Tuning a nanobody against TsaB, one residue at a time

The starting design was a 122-residue nanobody that could not be placed on its target with any confidence. That target was TsaB from the Parcubacteria group, the dimerization subunit of the tRNA (adenosine(37)-N6)-threonylcarbamoyltransferase complex.

Target sequence: MIMIINTADEAKVFVGLVNDAKLVSAKRFLARHRQAEKLLVAIDKILKQNKVTLSDLTGVAVVTGPGPFTALRIGVVTANTLAWSLQCPVLGIKNDEFTNDRSLAKLVSEKMKHQQRGIVVPFYNKEPNITKKK

Starting nanobody: QVQLVESGGALVQPGGSLRLSCAASGFTVSTAYMRWYRQAPGKEREWVATILRILGLTAYEDSVKGRFTISRDDARNTVYLQMNSLKPEDTAVYYCAKFDVPSDDDDRIDSWGQGTQVTVSS

Computed backbone of the complex, before any changes:
Amino acid sequence: MIMIINTADEAKVFVGLVNDAKLVSAKRFLARHRQAEKLLVAIDKILKQNKVTLSDLTGVAVVTGPGPFTALRIGVVTANTLAWSLQCPVLGIKNDEFTNDRSLAKLVSEKMKHQQRGIVVPFYNKEPNITKKK
Amino acid sequence: QVQLVESGGALVQPGGSLRLSCAASGFTVSTAYMRWYRQAPGKEREWVATILRILGLTAYEDSVKGRFTISRDDARNTVYLQMNSLKPEDTAVYYCAKFDVPSDDDDRIDSWGQGTQVTVSS
Repeated sequence: MIMIINTADEAKVFVGLVNDAKLVSAKRFLARHRQAEKLLVAIDKILKQNKVTLSDLTGVAVVTGPGPFTALRIGVVTANTLAWSLQCPVLGIKNDEFTNDRSLAKLVSEKMKHQQRGIVVPFYNKEPNITKKK
Repeated sequence: QVQLVESGGALVQPGGSLRLSCAASGFTVSTAYMRWYRQAPGKEREWVATILRILGLTAYEDSVKGRFTISRDDARNTVYLQMNSLKPEDTAVYYCAKFDVPSDDDDRIDSWGQGTQVTVSS
């Protein structure tokens, strides 16, 4: 089972569970304060409600941007920490790689098959560069 | 009966370190969500760090990330806050808190400690 984290959409928080390319559960809420802590609480809630343990996770996917610096960092750090603790792959997804929850779940499931362990980094709207960052 | 007792607060110089302890009784810390809060004079109590019951995953307020570490010793039923690179703006009463997460979206603090004073001053 794969967990998806998205904090790239301003104050919005998304946590999803994917099994066999299908989004089987999701939590979606606004978090203006304590977003990092509320994300962790939502992760625990979604696992408990679906009777899934952390050891049942085979990968973690996170939206890496573009998006606001502080919000992106929260999701990315959480995903990297979770994947490190579970010794499973972590996968970064950009906003323009999916259009809805269904396409996101399909994309994550396909890309995770080939994903190695590591870390992901956020893609910010930090500074526009005239020559564009690759 | 749930009790939380903070200790370890002291006067320290900027750049110094302290370790706060929160001794718990009436429940097992590994089965609960544990938080540290702090309250500076004339300010509202603000969240500092959280440790989850499973895997010990942690989250931090941005201003303390990289400097503070929340941890837990299940054998001593105690939660810690290791504070490094202390700054004058870290001066506050630090509170340990326990909360349960209901099945819905409401998260409320069930129990607080009495607090321990940390003062960072030259």

Every structure here, and the effect of every mutation, came from computer prediction rather than measurement. Each mutant changed one residue of the template, meaning the best design up to that point. Residues are numbered sequentially along each chain, without an antibody numbering scheme.

The first mutation, L57I in the nanobody's CDR2 loop, was predicted to be harmful. Isoleucine is as hydrophobic as leucine but branches closer to the backbone. Neither version had a dependable position on the target, so there were no contacts to explain the difference, and the starting design remained the template.

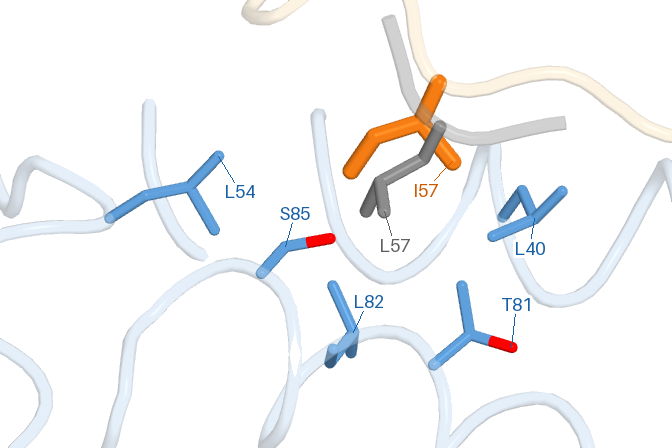
The L57I site, with the old side chain in gray, the new one in orange, and target residues Leu40, Leu54, Thr81, Leu82 and Ser85 in blue. Dashes in these pictures mark polar contacts in a single prediction; a bond that most other predictions lack is treated as absent in the text.

P102L, in CDR3, was expected to enhance affinity greatly. The nanobody now took up a credible position, with its Leu102 resting against Lys48 on a target helix. Lysine has a long hydrocarbon stem below its charge, which makes a reasonable partner for leucine. Removing proline may also have freed the loop to adopt a better shape, though this mutant could not separate the two effects. It became the template.

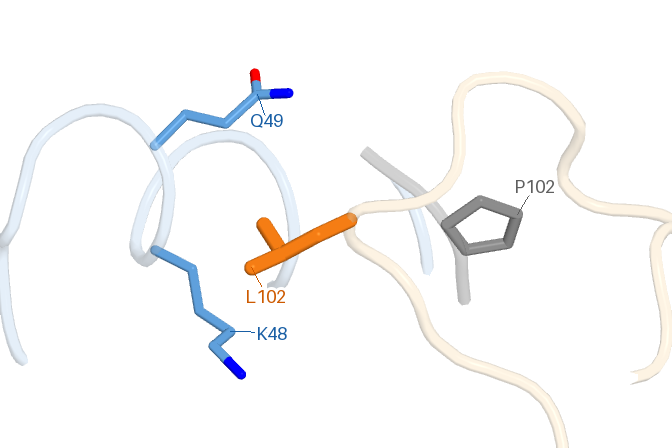
P102L beside target residues Lys48 and Gln49.

F99Y, also in CDR3, was expected to reduce affinity. The template's Phe99 lay against target Val41, whereas the tyrosine lost that contact and only grazed target Lys45. The two rings differ by a single hydroxyl, and that polar group may have been hard to accommodate while keeping the ring on the valine. Phe99 stayed.

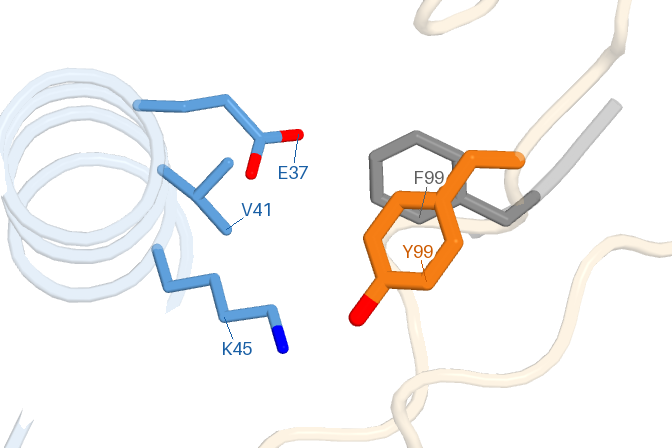
F99Y with target residues Glu37, Val41 and Lys45.

Further along CDR3, D107Y was predicted to be harmful. Binder Asp107 had formed a salt bridge with target Arg34, while the tyrosine leaned on target Glu37, Lys38 and Val41, and the nanobody shifted. Its Asp104 gained a salt bridge to target Lys27 and contact with target Phe29. However, binder Leu55 and Phe99 came away from target Ser85 and Val41 respectively, and binder Val101 lost a backbone hydrogen bond to target Lys45. The new packing apparently did not repay these losses.

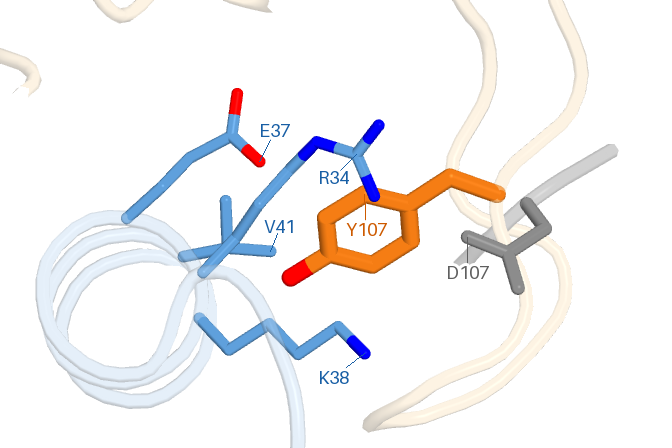
D107Y among target residues Arg34, Glu37, Lys38 and Val41.

Glutamine at the same position, D107Q, was likewise expected to reduce affinity. The neutral amide merely brushed target Arg34, Glu37, Lys38 and Val41. Binder Asp104 again reached target Lys27 and Phe29, and it also paired with target Lys45, but that lysine lost its backbone hydrogen bonds with binder Val101 and Ser103 and its salt bridge with binder Asp106. Both replacements gave up the charge pair with target Arg34, which suggested that the negative charge of Asp107 mattered. The template kept it.

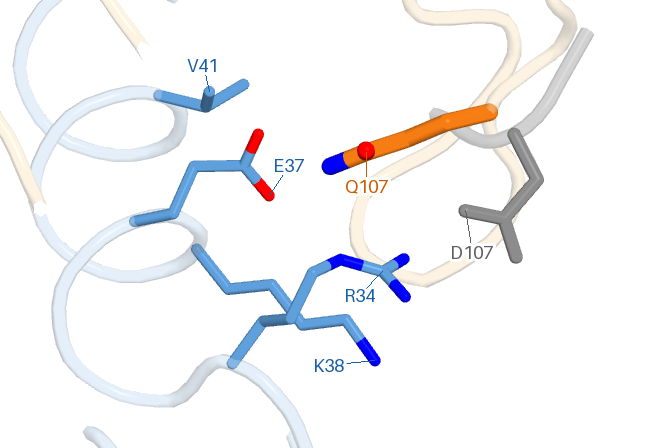
D107Q among target residues Arg34, Glu37, Lys38 and Val41.

In CDR2, R53W was predicted to be harmful. Binder Arg53 had made a salt bridge with target Asp44 and lain along target Lys48, despite sharing the lysine's positive charge. With tryptophan, the nanobody no longer had a reliable placement. Loss of the salt bridge was a plausible cause, as was the bulk of the ring, but there were no trustworthy new contacts to inspect.

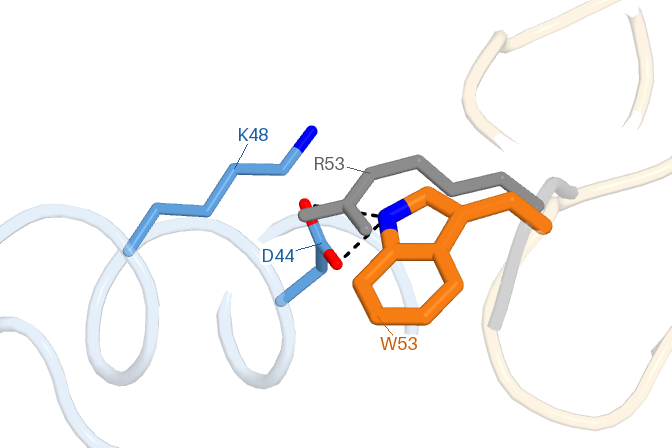
R53W near target residues Asp44 and Lys48.

The CDR3 mutation D106W was expected to enhance affinity. It traded the aspartate's salt bridge with target Lys45 for packing against target Phe29, Lys38 and Val41. An aromatic ring, a lysine stem and a valine offer a largely nonpolar surface, and covering it with tryptophan was probably worth more than the charge pair. Elsewhere, binder Leu52 met target Val41, the charge of binder Arg53 was no longer close to that of target Lys48, and binder Val101 lost its backbone hydrogen bond to target Lys45. D106W joined P102L in the template.

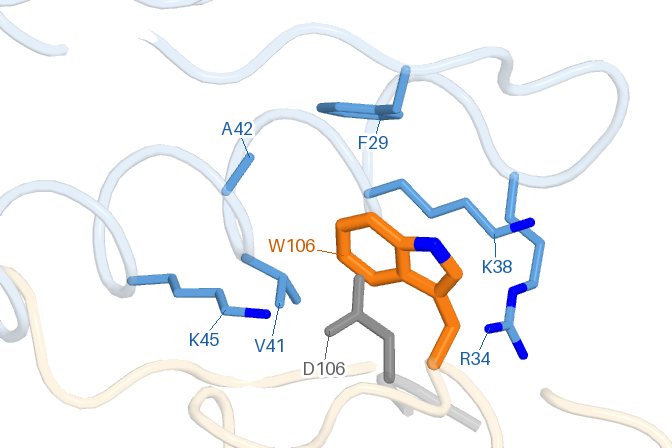
D106W with target residues Phe29, Arg34, Lys38, Val41, Ala42 and Lys45.

Y33N, in CDR1, was predicted to be very helpful. Binder Tyr33 had both hydrogen bonded to target Asp44 and pressed against it, and asparagine kept the hydrogen bond with far less bulk. Binder Arg53 gained packing against target Asp44 and Lys48, although this brought the two positive charges close again, and binder Leu52 left target Val41. One reading was that the smaller residue gave the arginine room to settle. The mutation was carried forward with the other two.

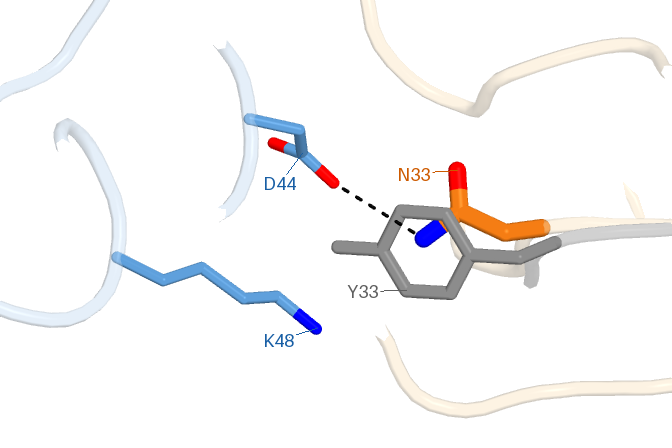
Y33N beside target residues Asp44 and Lys48.

On this template, F99L was expected to reduce affinity sharply. Leucine still touched target Val41, as phenylalanine had, and binder Leu52 joined it there. But binder Val101 lost its packing on target Val41 and Asp44, and binder Arg53 lost its packing on target Lys48. The phenyl ring may therefore have helped position nearby binder residues as well as making a contact of its own.

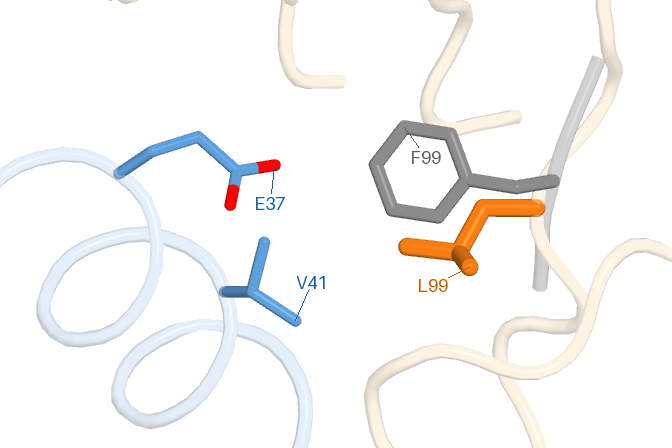
F99L with target residues Glu37 and Val41.

F99I was also predicted to be very harmful. Isoleucine made only glancing contact with target Glu37 and Val41. Binder Val101 came off that valine, and binder Asp104 lost the salt bridge it made with target Lys45 in this template. New contacts from binder Leu52 to target Val41 and from binder Trp106 to target Ala42 did not compensate. Hydrophobicity alone seemed insufficient at position 99.

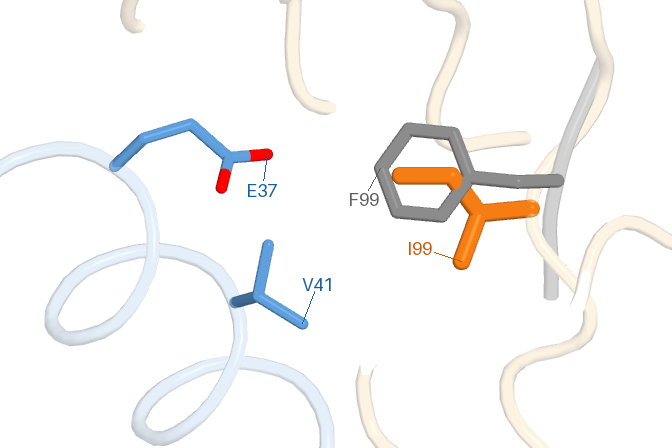
F99I with target residues Glu37 and Val41.

Placing a charge there, with F99D, was expected to reduce affinity by a wide margin. The aspartate formed a salt bridge with target Lys45, and backbone hydrogen bonds appeared from binder Asp100 and Leu102 to target Lys45 and Gln49 respectively. Yet the ring's contact with target Val41 was gone, as was the packing of binder Val101 on target Val41 and Asp44. Binder Asp104 also lost its bridge to target Lys45, so the new charge pair simply replaced an old one. Polar contacts appeared to be a poor exchange for this nonpolar cluster.

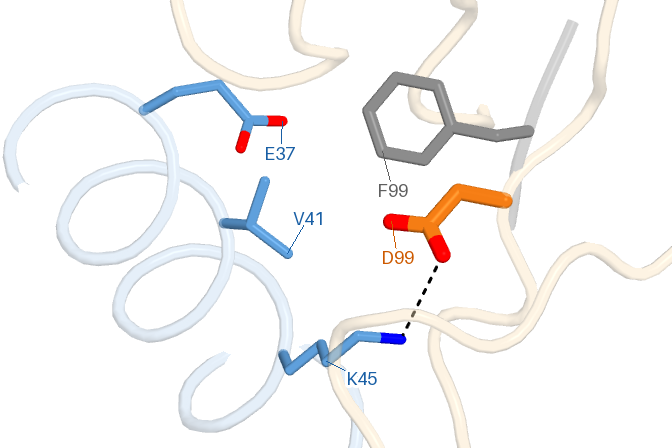
F99D with target residues Glu37, Val41 and Lys45.

L52R, in CDR2, was predicted to be strongly harmful. Binder Leu52 had sat against target Leu40, and with arginine the complex could no longer be modelled with confidence. A long, charged side chain is costly to bury against a hydrophobic one, which was a likely explanation, though the mutant's own contacts were unknown.

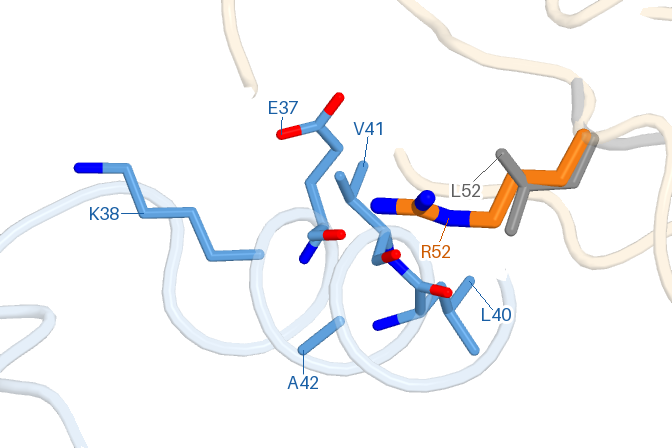
L52R laid onto the template's pose, with target residues Glu37, Lys38, Leu40, Val41 and Ala42.

Back in CDR3, V101D was expected to reduce affinity. The valine had nestled among target Val41, Asp44 and Lys45. Aspartate gained a salt bridge to target Lys48 but gave up that packing and put a negative charge next to target Asp44. Binder Asp104 also lost its bridge to target Lys45, while binder Trp106 picked up target Ala42. Repulsion and lost packing probably outweighed the gains, a risk wherever opposite charges sit side by side on a target.

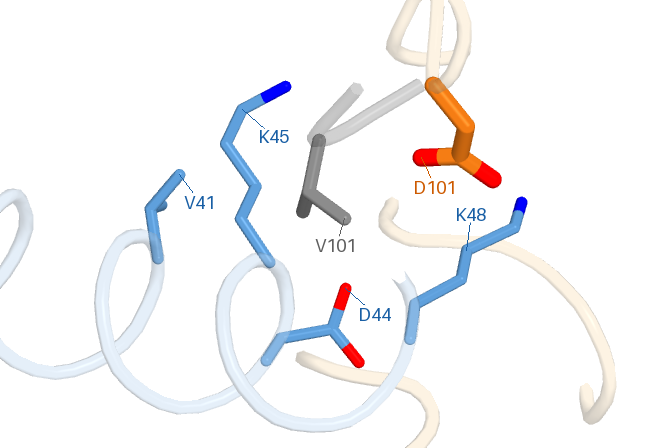
V101D among target residues Val41, Asp44, Lys45 and Lys48.

The R53Y mutation was predicted to be harmful. Where binder Arg53 had lain against target Asp44 and Lys48 and formed a salt bridge with the former, tyrosine scarcely reached either. Binder Leu52 gained contact with target Val41. Together with R53W, this suggested that a flexible, positive partner for target Asp44 was worth the nearby like charge, and the template was left unchanged.

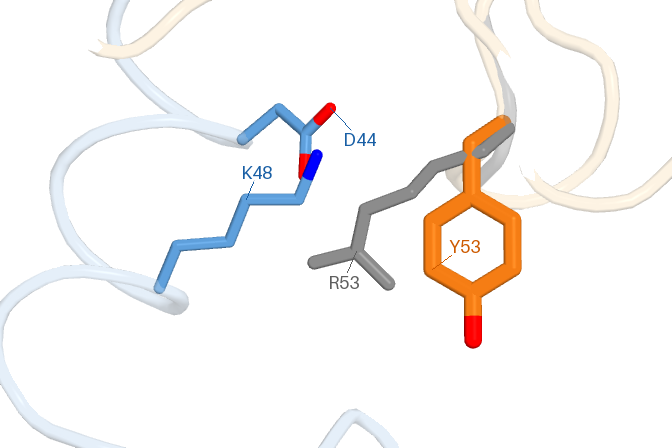
R53Y near target residues Asp44 and Lys48.

L55V, in CDR2, was predicted to be harmless, with no clear benefit. The leucine had rested on target Leu54 and Ser85, whereas the shorter valine made a backbone hydrogen bond to that serine. Binder Leu57 gained contact with target Thr81, and binder Asp104 lost its bridge to target Lys45. These changes seemed to cancel out, and Leu55 was retained.

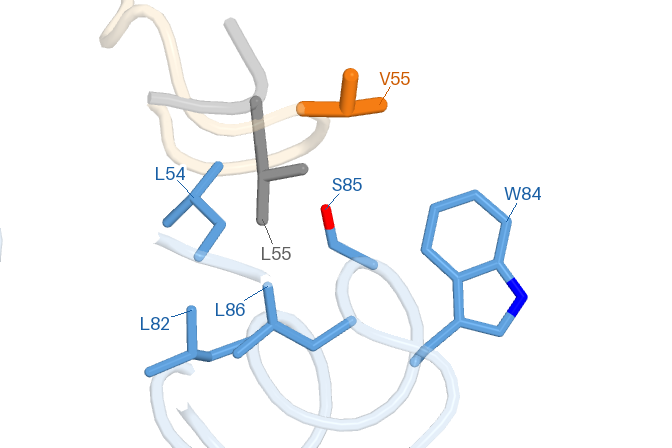
L55V with target residues Leu54, Leu82, Trp84, Ser85 and Leu86.

Affinity was expected to stay about the same with S103A, in CDR3. Serine and alanine both made a backbone hydrogen bond to target Lys45, and no other contacts changed. A bond made through the main chain does not need the serine hydroxyl, which probably explained the tolerance. The template kept Ser103.

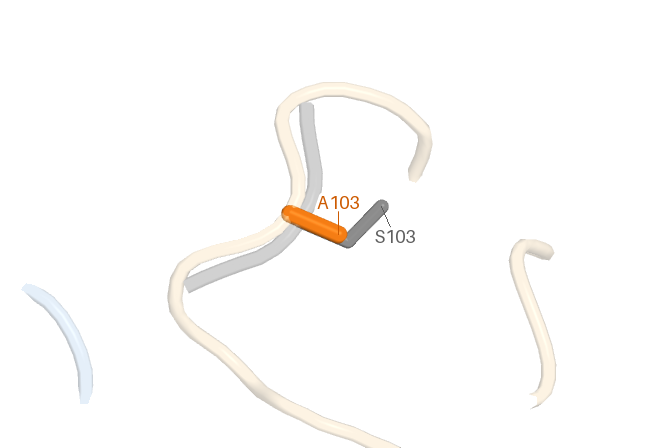
The S103A site, with no target residue near enough to be drawn.

F99W was expected to reduce affinity. Tryptophan preserved the contact with target Val41, but binder Arg53 no longer packed against target Lys48, perhaps because the larger ring nudged the interface. Both aromatic replacements at position 99 cost less than leucine, isoleucine or aspartate, although tyrosine was tried on an earlier template. The pattern pointed to a site suited to a flat ring of phenylalanine's size.

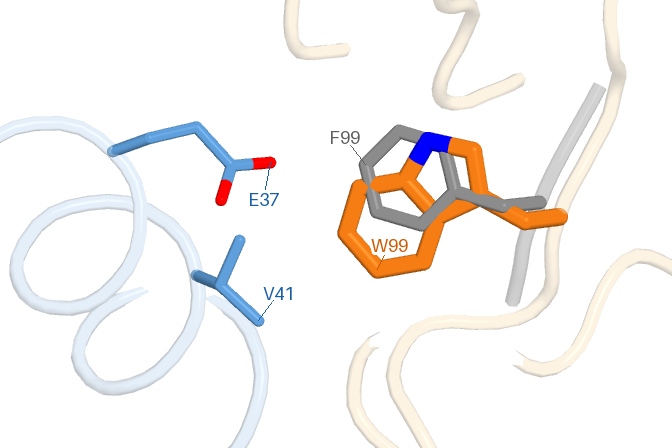
F99W with target residues Glu37 and Val41.

In CDR1, N33K was predicted to be very harmful. Lysine might seem a natural partner for target Asp44, but it formed no salt bridge there. It lost the asparagine's hydrogen bond and placed its charge near target Lys48, possibly because it was too long for the site. Added contacts from binder Leu52 to target Val41 and from binder Leu55 to target Leu86 did not make up the difference.

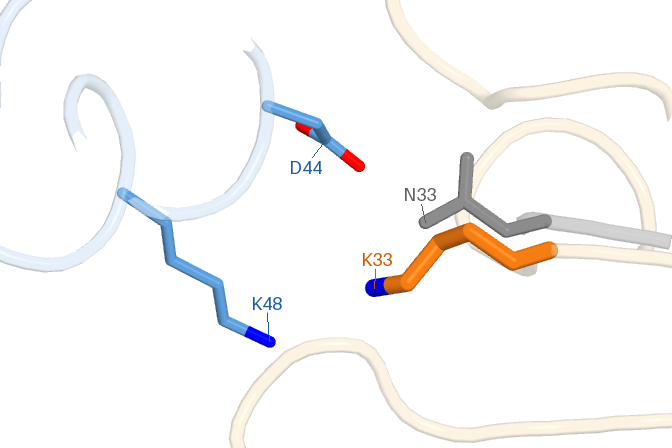
N33K beside target residues Asp44 and Lys48.

The best design overall was the template carrying Y33N, P102L and D106W. It had a confidently modelled interface, and its predicted binding was far better than that of the starting nanobody.

Final sequence: QVQLVESGGALVQPGGSLRLSCAASGFTVSTANMRWYRQAPGKEREWVATILRILGLTAYEDSVKGRFTISRDDARNTVYLQMNSLKPEDTAVYYCAKFDVLSDDWDRIDSWGQGTQVTVSS

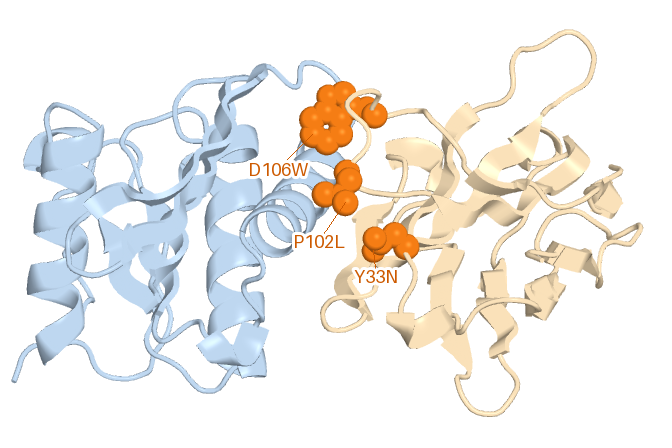
The whole final complex, with the target in pale blue, the nanobody in pale orange, and the side chains introduced by Y33N, P102L and D106W as orange spheres.

Taken together, the predictions favored a binder that covered the target's helical surface from Glu37 to Lys48 with well-fitted nonpolar side chains. Binder Phe99, Val101 and Trp106 gathered around target Val41, with phenylalanine preferred to every alternative tried at 99 and tryptophan preferred to aspartate at 106. Binder Leu102 lay on target Lys48, and binder Leu52 and Leu57 covered target Leu40. Binder Arg35, Trp47, Thr50 and Ala59 surrounded target Glu37, and binder Ile54 added further packing, but their importance was not tested.

Around that core, the predictions favored a few well-placed polar groups: a small hydrogen-bonding asparagine at binder position 33 and an arginine at 53, both facing target Asp44, and an aspartate at 107 for target Arg34. Binder positions 55 and 103 each tolerated a slightly smaller residue. The changes to avoid, as modelled, were charges in place of the hydrophobic residues at 52, 99 and 101, aromatic rings at 53, tyrosine or lysine at 33, and loss of the negative charge at 107. A new salt bridge was not predicted to help when it came at the expense of packing on target Val41.